# Mutations in an antibody Fv modelled against an archaeal elongation factor-like protein

A lysine in one loop of the target met both chains of the starting antibody, while the neighbouring strands faced the heavy chain. The target was a translation elongation factor-like protein from a Candidatus Woesearchaeota archaeon, possibly a single domain of it. Structures and effects alike were computed by comparing predicted interfaces, and none was measured.

Target sequence: MDEKELIGVVTHYFDKLGVCIIKLEKDIKIGDKIEFAVQEPFIQEVTSMQVEHKNVNEAKAGQEIGLKSDKQVHENNKVYRA

Starting Fv: VH: QVQLVQSGAEVKKPGASVKVSCKASGYSFRSLEISWVRQAPGQGLEWMGVIAYMYSAEYAQKLQGRVTMTTDTSTSTAYMELRSLRSDDTAVYYCARLYGRTIVVWGQGTTVTVSS VL: DIQMTQSPSSLSASVGDRVTITCRASEDVSNYLSWYQQKPGKAPKLLIYAASKLETGVPSRFSGSGSGTDFTLTISSLQPEDFATYYCQQQYGYDTFGQGTKLEIK

In silico complex, binder last:
Amino acid sequence: MDEKELIGVVTHYFDKLGVCIIKLEKDIKIGDKIEFAVQEPFIQEVTSMQVEHKNVNEAKAGQEIGLKSDKQVHENNKVYRA
Amino acid sequence: QVQLVQSGAEVKKPGASVKVSCKASGYSFRSLEISWVRQAPGQGLEWMGVIAYMYSAEYAQKLQGRVTMTTDTSTSTAYMELRSLRSDDTAVYYCARLYGRTIVVWGQGTTVTVSS
Amino acid sequence: DIQMTQSPSSLSASVGDRVTITCRASEDVSNYLSWYQQKPGKAPKLLIYAASKLETGVPSRFSGSGSGTDFTLTISSLQPEDFATYYCQQQYGYDTFGQGTKLEIK
Repeated sequence: MDEKELIGVVTHYFDKLGVCIIKLEKDIKIGDKIEFAVQEPFIQEVTSMQVEHKNVNEAKAGQEIGLKSDKQVHENNKVYRA
Repeated sequence: QVQLVQSGAEVKKPGASVKVSCKASGYSFRSLEISWVRQAPGQGLEWMGVIAYMYSAEYAQKLQGRVTMTTDTSTSTAYMELRSLRSDDTAVYYCARLYGRTIVVWGQGTTVTVSS
Repeated sequence: DIQMTQSPSSLSASVGDRVTITCRASEDVSNYLSWYQQKPGKAPKLLIYAASKLETGVPSRFSGSGSGTDFTLTISSLQPEDFATYYCQQQYGYDTFGQGTKLEIK
């Protein structure tokens, strides 16, 4: 069975805005599908993301991104490529 | 313990801009989520918007186009700038820190007076 | 936007009285409702969050109840330091505050 590709880890969640911050270990772009490894895992498409308060179309390993998650997530949740 | 310290009172003329600072003390800059709330003399509280660490702000519809909220991570400071000031923008302006969805910690307030 | 309507707008009461203040939301806000106390010249102070949970350090004579659209703040035995203006705030959507209830000494 193929091992899931770890793309990053959630470093914070802002409940009011529904925004998570992800520290990337792999590159990501608009259109990618990602899976949040929460208690009930879920997949979502990256339809928008921000770096330093600005929308970007792609982000590189080592960067922090902010994006709205479809469901609540928590600090230290792993994020995989789906 | 987080505390919010705001910049001092300002007197402005109509048409000018004002930028209020709100310095957060503590180890919470990556969890910093600040709402701005104002209160005109003798009036109730009016929510202005919210900004979180490294994500774009959301603004009250009434103020859209006139307000900009920013943060400076290196100084743990949030800013609110209100442009094209009118006399009815005279108010005490508060920054307030959210935990979850709840405003828990308030700054001391900044009085902005807009007069001719 | 979700409108919050407080009742009454003002209230006169005596020390020792039981006081209730109500807040009605124009839409279901679940339990995302807080109550604040504000004294003249001071920033608001959180009393109740999640409709009914008492904030640390707030006296137990304060209590909150309700969910959905109808909420109540109760002060079981009014003290001299409780004369202030009280605000509800919904936190379900974009935050909105009630117009306030001024509690004055009779």

Antibody residues are prefixed H: (heavy) or L: (light) and numbered sequentially along each chain. Unprefixed residues, such as that lysine, Lys16, belong to the target. Each variant was made from and compared with the template, the best design up to that point.

## 1. H:Ser31 to Lys

H:Ser31, in CDR-H1, packed against His12. With lysine in its place, predicted binding improved, and the variant became the template. The lysine kept the His12 contact and formed a salt bridge with Glu75, while H:Glu33 gained contacts with Lys16 and the Leu17 backbone. A long, positive side chain probably suited the nearby acidic loop residue.

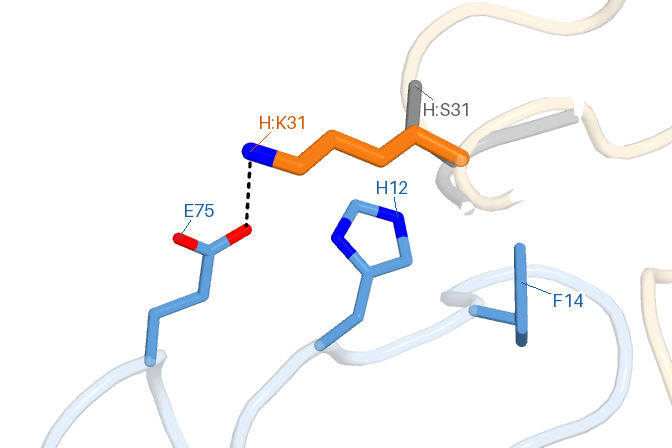
H:Ser31 to Lys near His12, Phe14 and Glu75, with the old side chain gray, the new one orange and target residues blue. Dashes in these pictures mark polar contacts in a single prediction; the text counts only contacts that most of the models share.

## 2. H:Tyr55 to Asp and H:Ser56 to Ala

In CDR-H2, H:Tyr55 lay against Val19, Gln50, Gly66 and Lys68 and made a backbone hydrogen bond to His53, while H:Ser56 hydrogen-bonded to Gln50. The binding prediction for the pair was a large loss. The aspartate contacted only His53, the alanine merely grazed the target, and H:Met54 lost its backbone pairing with His53. Removing the ring may have unsettled the loop, although this variant could not separate the two mutations.

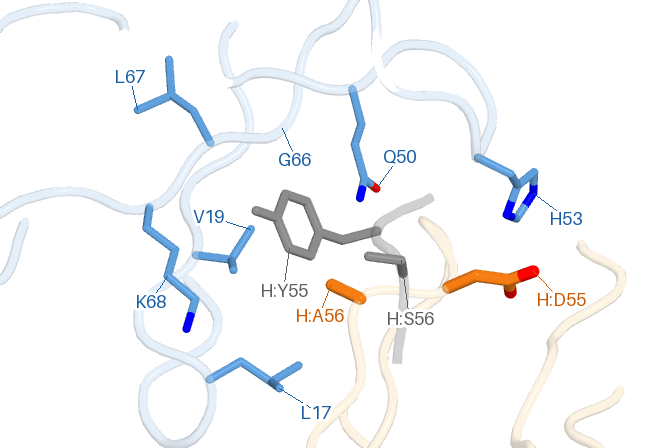
H:Tyr55 to Asp and H:Ser56 to Ala, with Val19, Gln50, His53, Gly66 and Lys68.

## 3. H:Ser56 to Ala

H:Ser56, which bonded to Gln50 through both backbone and side chain, was next mutated alone. The predicted effect on binding was about neutral, and the template was retained. Alanine preserved the backbone bond, so the serine hydroxyl seemed dispensable. This pointed to H:Tyr55 to Asp as the main cause of the preceding loss.

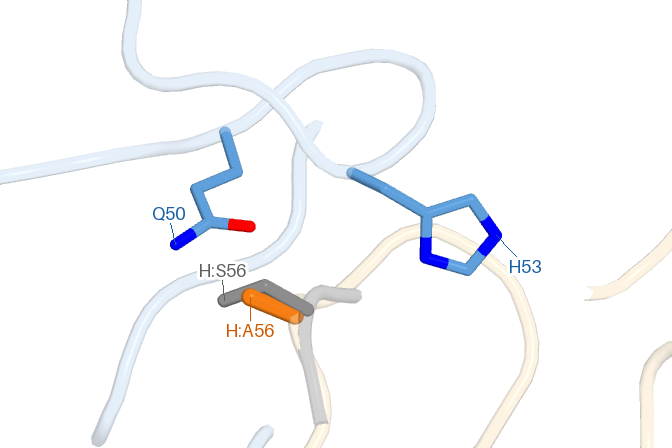
H:Ser56 to Ala beside Gln50 and His53.

## 4. H:Tyr55 to Leu and L:Asp95 to Glu

This variant replaced the ring that covered Val19 and Gly66 and lengthened the CDR-L3 aspartate that formed a salt bridge with Lys16. Modelled binding appeared greatly diminished. The antibody could not be placed reliably on the target, so new contacts could not be assigned. Leucine may have fitted the tyrosine's surface poorly, or glutamate may have misplaced the charge.

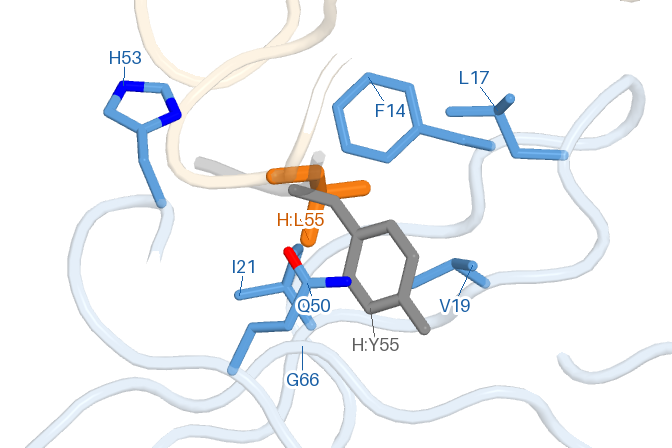
H:Tyr55 to Leu, with Phe14, Leu17, Val19, Gln50, His53 and Gly66.

## 5. H:Arg30 to Gly

H:Arg30, in CDR-H1, formed a salt bridge with Glu64. With glycine there, predicted binding suffered. The position no longer held any stable contact with the target. Loss of the charge pair was a plausible cause, as was the extra flexibility that glycine gives a loop.

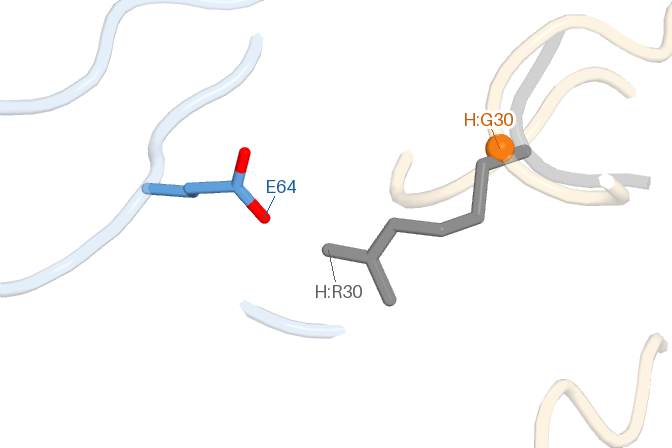
H:Arg30 to Gly opposite Glu64.

## 6. H:Ser56 to Tyr

The small serine bonded to Gln50 was exchanged for an aromatic residue. With tyrosine introduced, the predicted affinity fell sharply. No dependable binding arrangement emerged. Since alanine had been tolerated, excess bulk was a likelier explanation than loss of the serine hydroxyl.

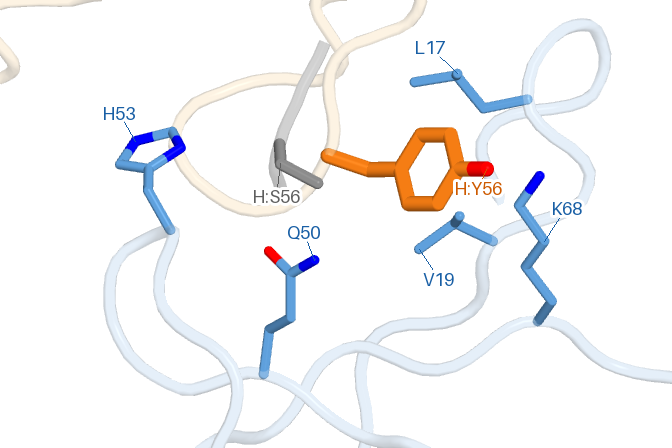
H:Ser56 to Tyr, laid onto the template's pose, with Leu17, Val19, Gln50, His53 and Lys68.

## 7. H:Lys31 to Asp

H:Lys31 packed on His12 and paired with Glu75. The interface predicted with aspartate was likely worse than that of the template. The aspartate still touched His12 and added a hydrogen bond to it, but the salt bridge was gone. Together with the serine result, this suggested a preference for a long, positive side chain here.

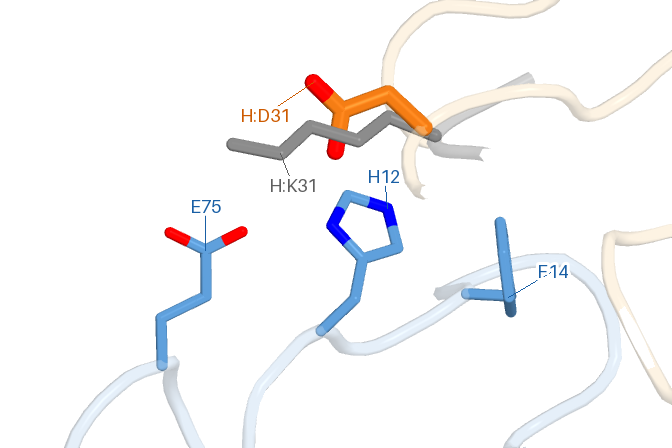
H:Lys31 to Asp near His12, Phe14 and Glu75.

## 8. H:Ser56 to Thr and H:Leu98 to Met

H:Ser56 bonded to Gln50, and H:Leu98, in CDR-H3, packed against Lys16. The computed binding call for these conservative mutations was a loss. Threonine kept the bonds to Gln50 and methionine still lay against Lys16, so the contacts did not explain the result, and neither mutation could be singled out.

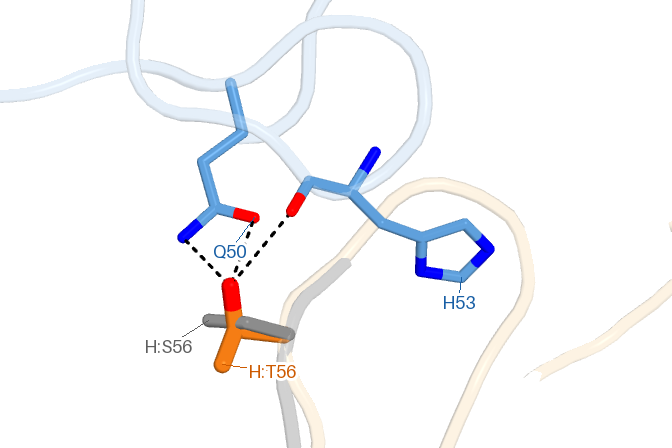
H:Ser56 to Thr beside Gln50 and His53.

## 9. H:Tyr55 to His

The tyrosine spanning Val19, Gln50, Gly66 and Lys68 was replaced with a smaller, more polar ring. The predicted effect on binding was unfavorable. Histidine kept Val19 and Gln50 but lost Gly66, Lys68 and the backbone bond to His53. The setback was milder than with aspartate, consistent with a ring preserving part of the packing.

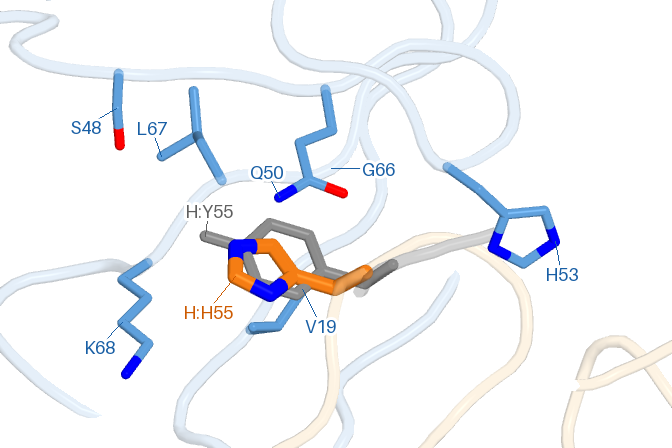
H:Tyr55 to His, with Val19, Ser48, Gln50, His53, Gly66 and Lys68.

## 10. H:Ser56 to Lys and H:Glu58 to Gln

Close to the serine at Gln50, H:Glu58 packed on Leu17 and formed a salt bridge with Lys68. With both mutated, modelled binding appeared much weaker. The lysine kept the backbone bond to Gln50 and packed against it, but the glutamine lost the salt bridge and only brushed Leu17. Removing a negative charge and adding a positive one near Lys68 was probably unfavorable, though the share of each was unresolved.

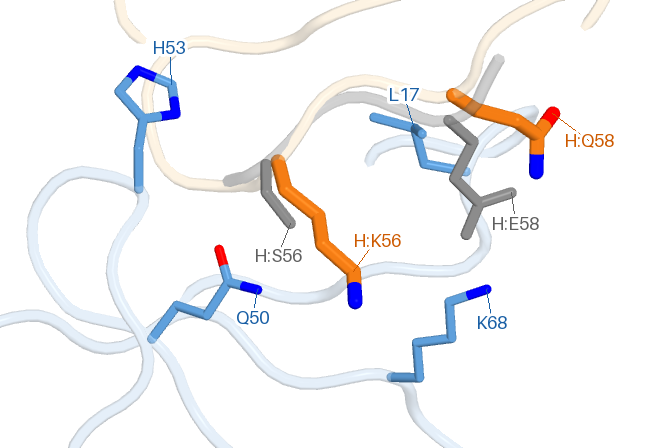
H:Ser56 to Lys and H:Glu58 to Gln, with Leu17, Gln50, His53 and Lys68.

## 11. H:Leu32 to His and L:Gln91 to Ser

H:Leu32, in CDR-H1, made marginal contact with Phe14, and L:Gln91, in CDR-L3, made a backbone hydrogen bond to Lys16. Predicted binding improved, and both mutations entered the template. The histidine lightly touched His12 and Phe14, and the serine kept the bond to Lys16. These small differences did not account for the gain, and neither mutation was tested alone.

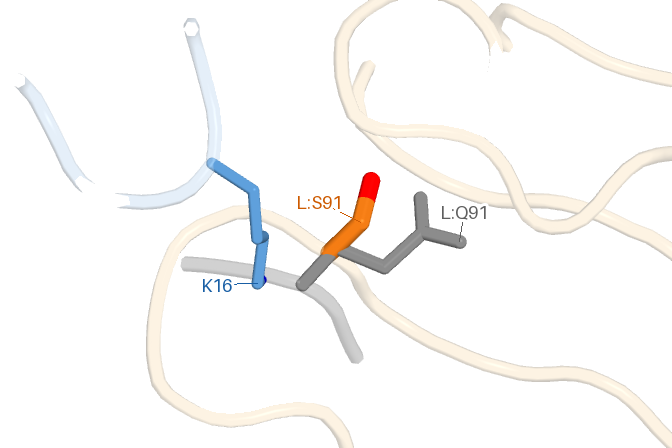
L:Gln91 to Ser beside Lys16.

## 12. H:Ala52 to Asn

H:Ala52, in CDR-H2, packed against Phe14. With asparagine introduced, the predicted affinity rose, and this variant became the template. The asparagine stayed on Phe14, and both it and H:Tyr53 gained backbone hydrogen bonds to His53, while H:Met54 and H:Tyr55 each gave up such a bond. H:Ile51 gained packing on His53, and H:Tyr53 on Phe14. The loop seemed to have settled into a better fit, even though H:Lys31 lost its salt bridge with Glu75.

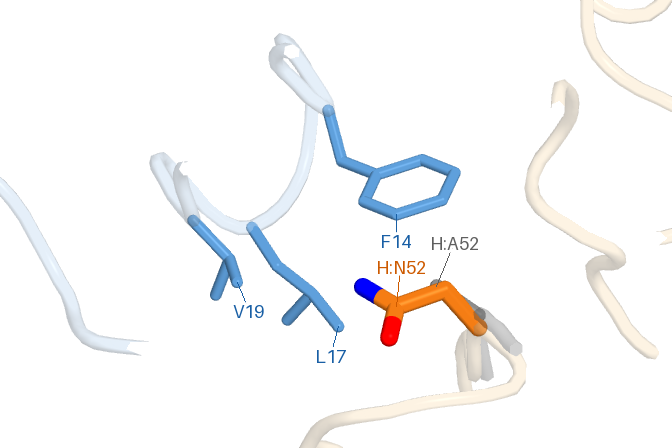
H:Ala52 to Asn near Phe14, Leu17 and Val19.

## 13. L:Tyr94 to Arg

L:Tyr94, in CDR-L3, only skimmed Lys16. The interface predicted with arginine was about as good as that of the template, which was kept. The arginine was equally peripheral, which probably explained why its charge was tolerated. H:Glu58 lost its contacts with Leu17 and Lys68 without an evident net cost.

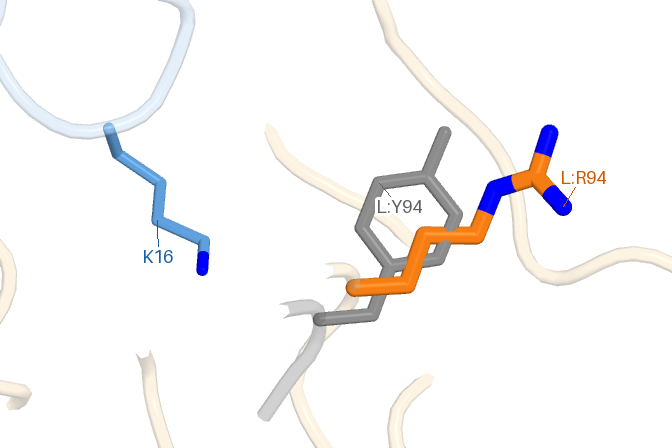
L:Tyr94 to Arg beside Lys16.

## 14. H:Arg101 to Phe

H:Arg101, in CDR-H3, packed on Asp15 and Lys16, forming a salt bridge with the former while lying near the like charge of the latter. The binding prediction for phenylalanine was a loss. The ring packed on both residues but could not pair with Asp15. The salt bridge was apparently worth more than relief from repulsion by Lys16.

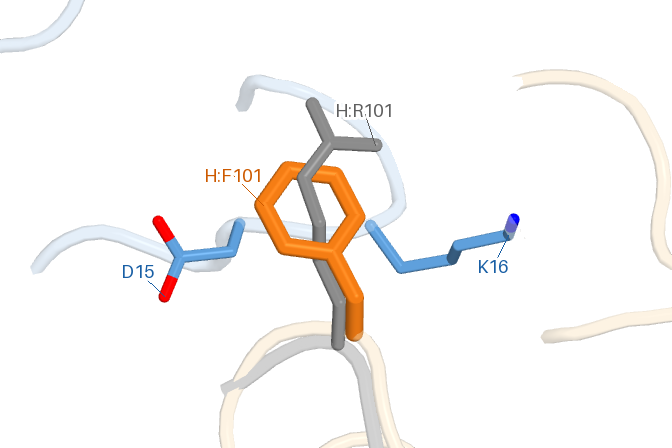
H:Arg101 to Phe against Asp15 and Lys16.

## 15. L:Asp95 to Arg

L:Asp95 formed a salt bridge with Lys16, and this mutation reversed its charge. The predicted effect on binding was strongly unfavorable. The modelled complex was too uncertain for contacts to be read. A bulky cation in place of the lysine's acidic partner probably disrupted the site around Lys16.

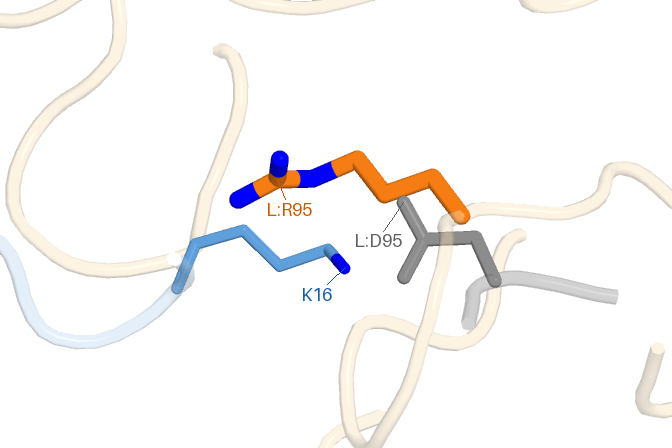
L:Asp95 to Arg beside Lys16.

## 16. H:Tyr55 to Asn

In the current template, H:Tyr55 packed on Val19, Gln50, Gly66, Leu67 and Lys68 and hydrogen-bonded to Ser48. With asparagine, modelled binding appeared greatly diminished. The new residue made only glancing contact with His53, and H:Asn52 and H:Met54 lost backbone bonds to His53 and Glu52, respectively. A regained salt bridge between H:Arg30 and Glu64 did not compensate. As with aspartate, a short polar side chain seemed unable to cover the strands or hold the loop in place.

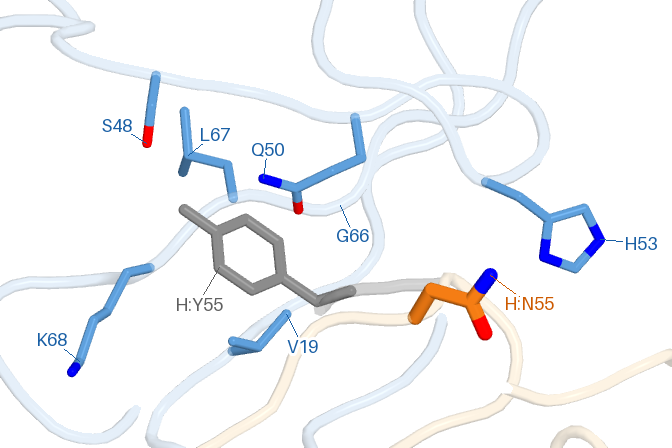
H:Tyr55 to Asn, with Val19, Ser48, Gln50, His53, Gly66 and Lys68.

## Final design and target preferences

The best design was variant 12, which carried H:Ser31 to Lys, H:Leu32 to His, H:Ala52 to Asn and L:Gln91 to Ser. Its interface was modelled with confidence, and its predicted binding was far better than that of the starting Fv.

Final Fv: VH: QVQLVQSGAEVKKPGASVKVSCKASGYSFRKHEISWVRQAPGQGLEWMGVINYMYSAEYAQKLQGRVTMTTDTSTSTAYMELRSLRSDDTAVYYCARLYGRTIVVWGQGTTVTVSS VL: DIQMTQSPSSLSASVGDRVTITCRASEDVSNYLSWYQQKPGKAPKLLIYAASKLETGVPSRFSGSGSGTDFTLTISSLQPEDFATYYCQQSYGYDTFGQGTKLEIK

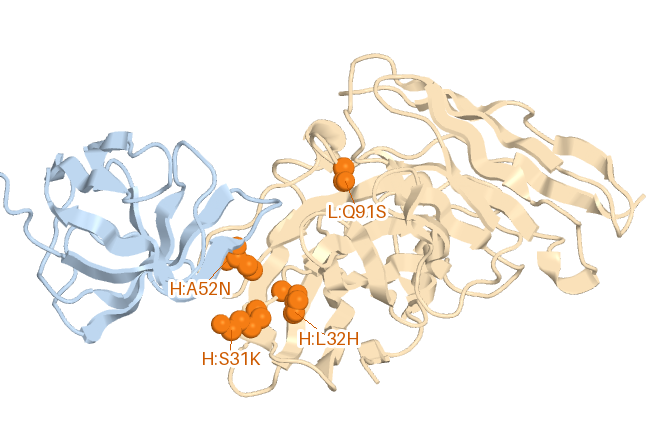
The final complex, with the target pale blue, the binder pale orange and side chains that differ from the start shown as orange spheres.

On the target's strands, the predictions favored a large aromatic residue at H:55, with tyrosine covering Val19 and Gly66 and reaching Ser48. They favored asparagine over alanine at H:52, against Phe14, and a small serine or alanine at H:56, beside Gln50. Between these positions, H:Tyr53 packed on Phe14, and H:Met54 packed on Ile21 and Ile65 and paired with the backbone of Glu52 and His53, though neither was varied.

Around Lys16, the predictions favored aspartate at L:95 and arginine at H:101 to pair with Asp15, while L:94 tolerated a change. H:His32 and L:Ser91 were supported only as a pair, and H:Glu58, opposite Lys68, was never tested alone. Long basic residues were preferred at H:30 and H:31, although their salt bridges were absent from the final model. The changes to avoid, on these predictions, were a smaller residue at H:55, bulk at H:56, a positive charge at L:95, and loss of the basic side chain at H:30, H:31 or H:101.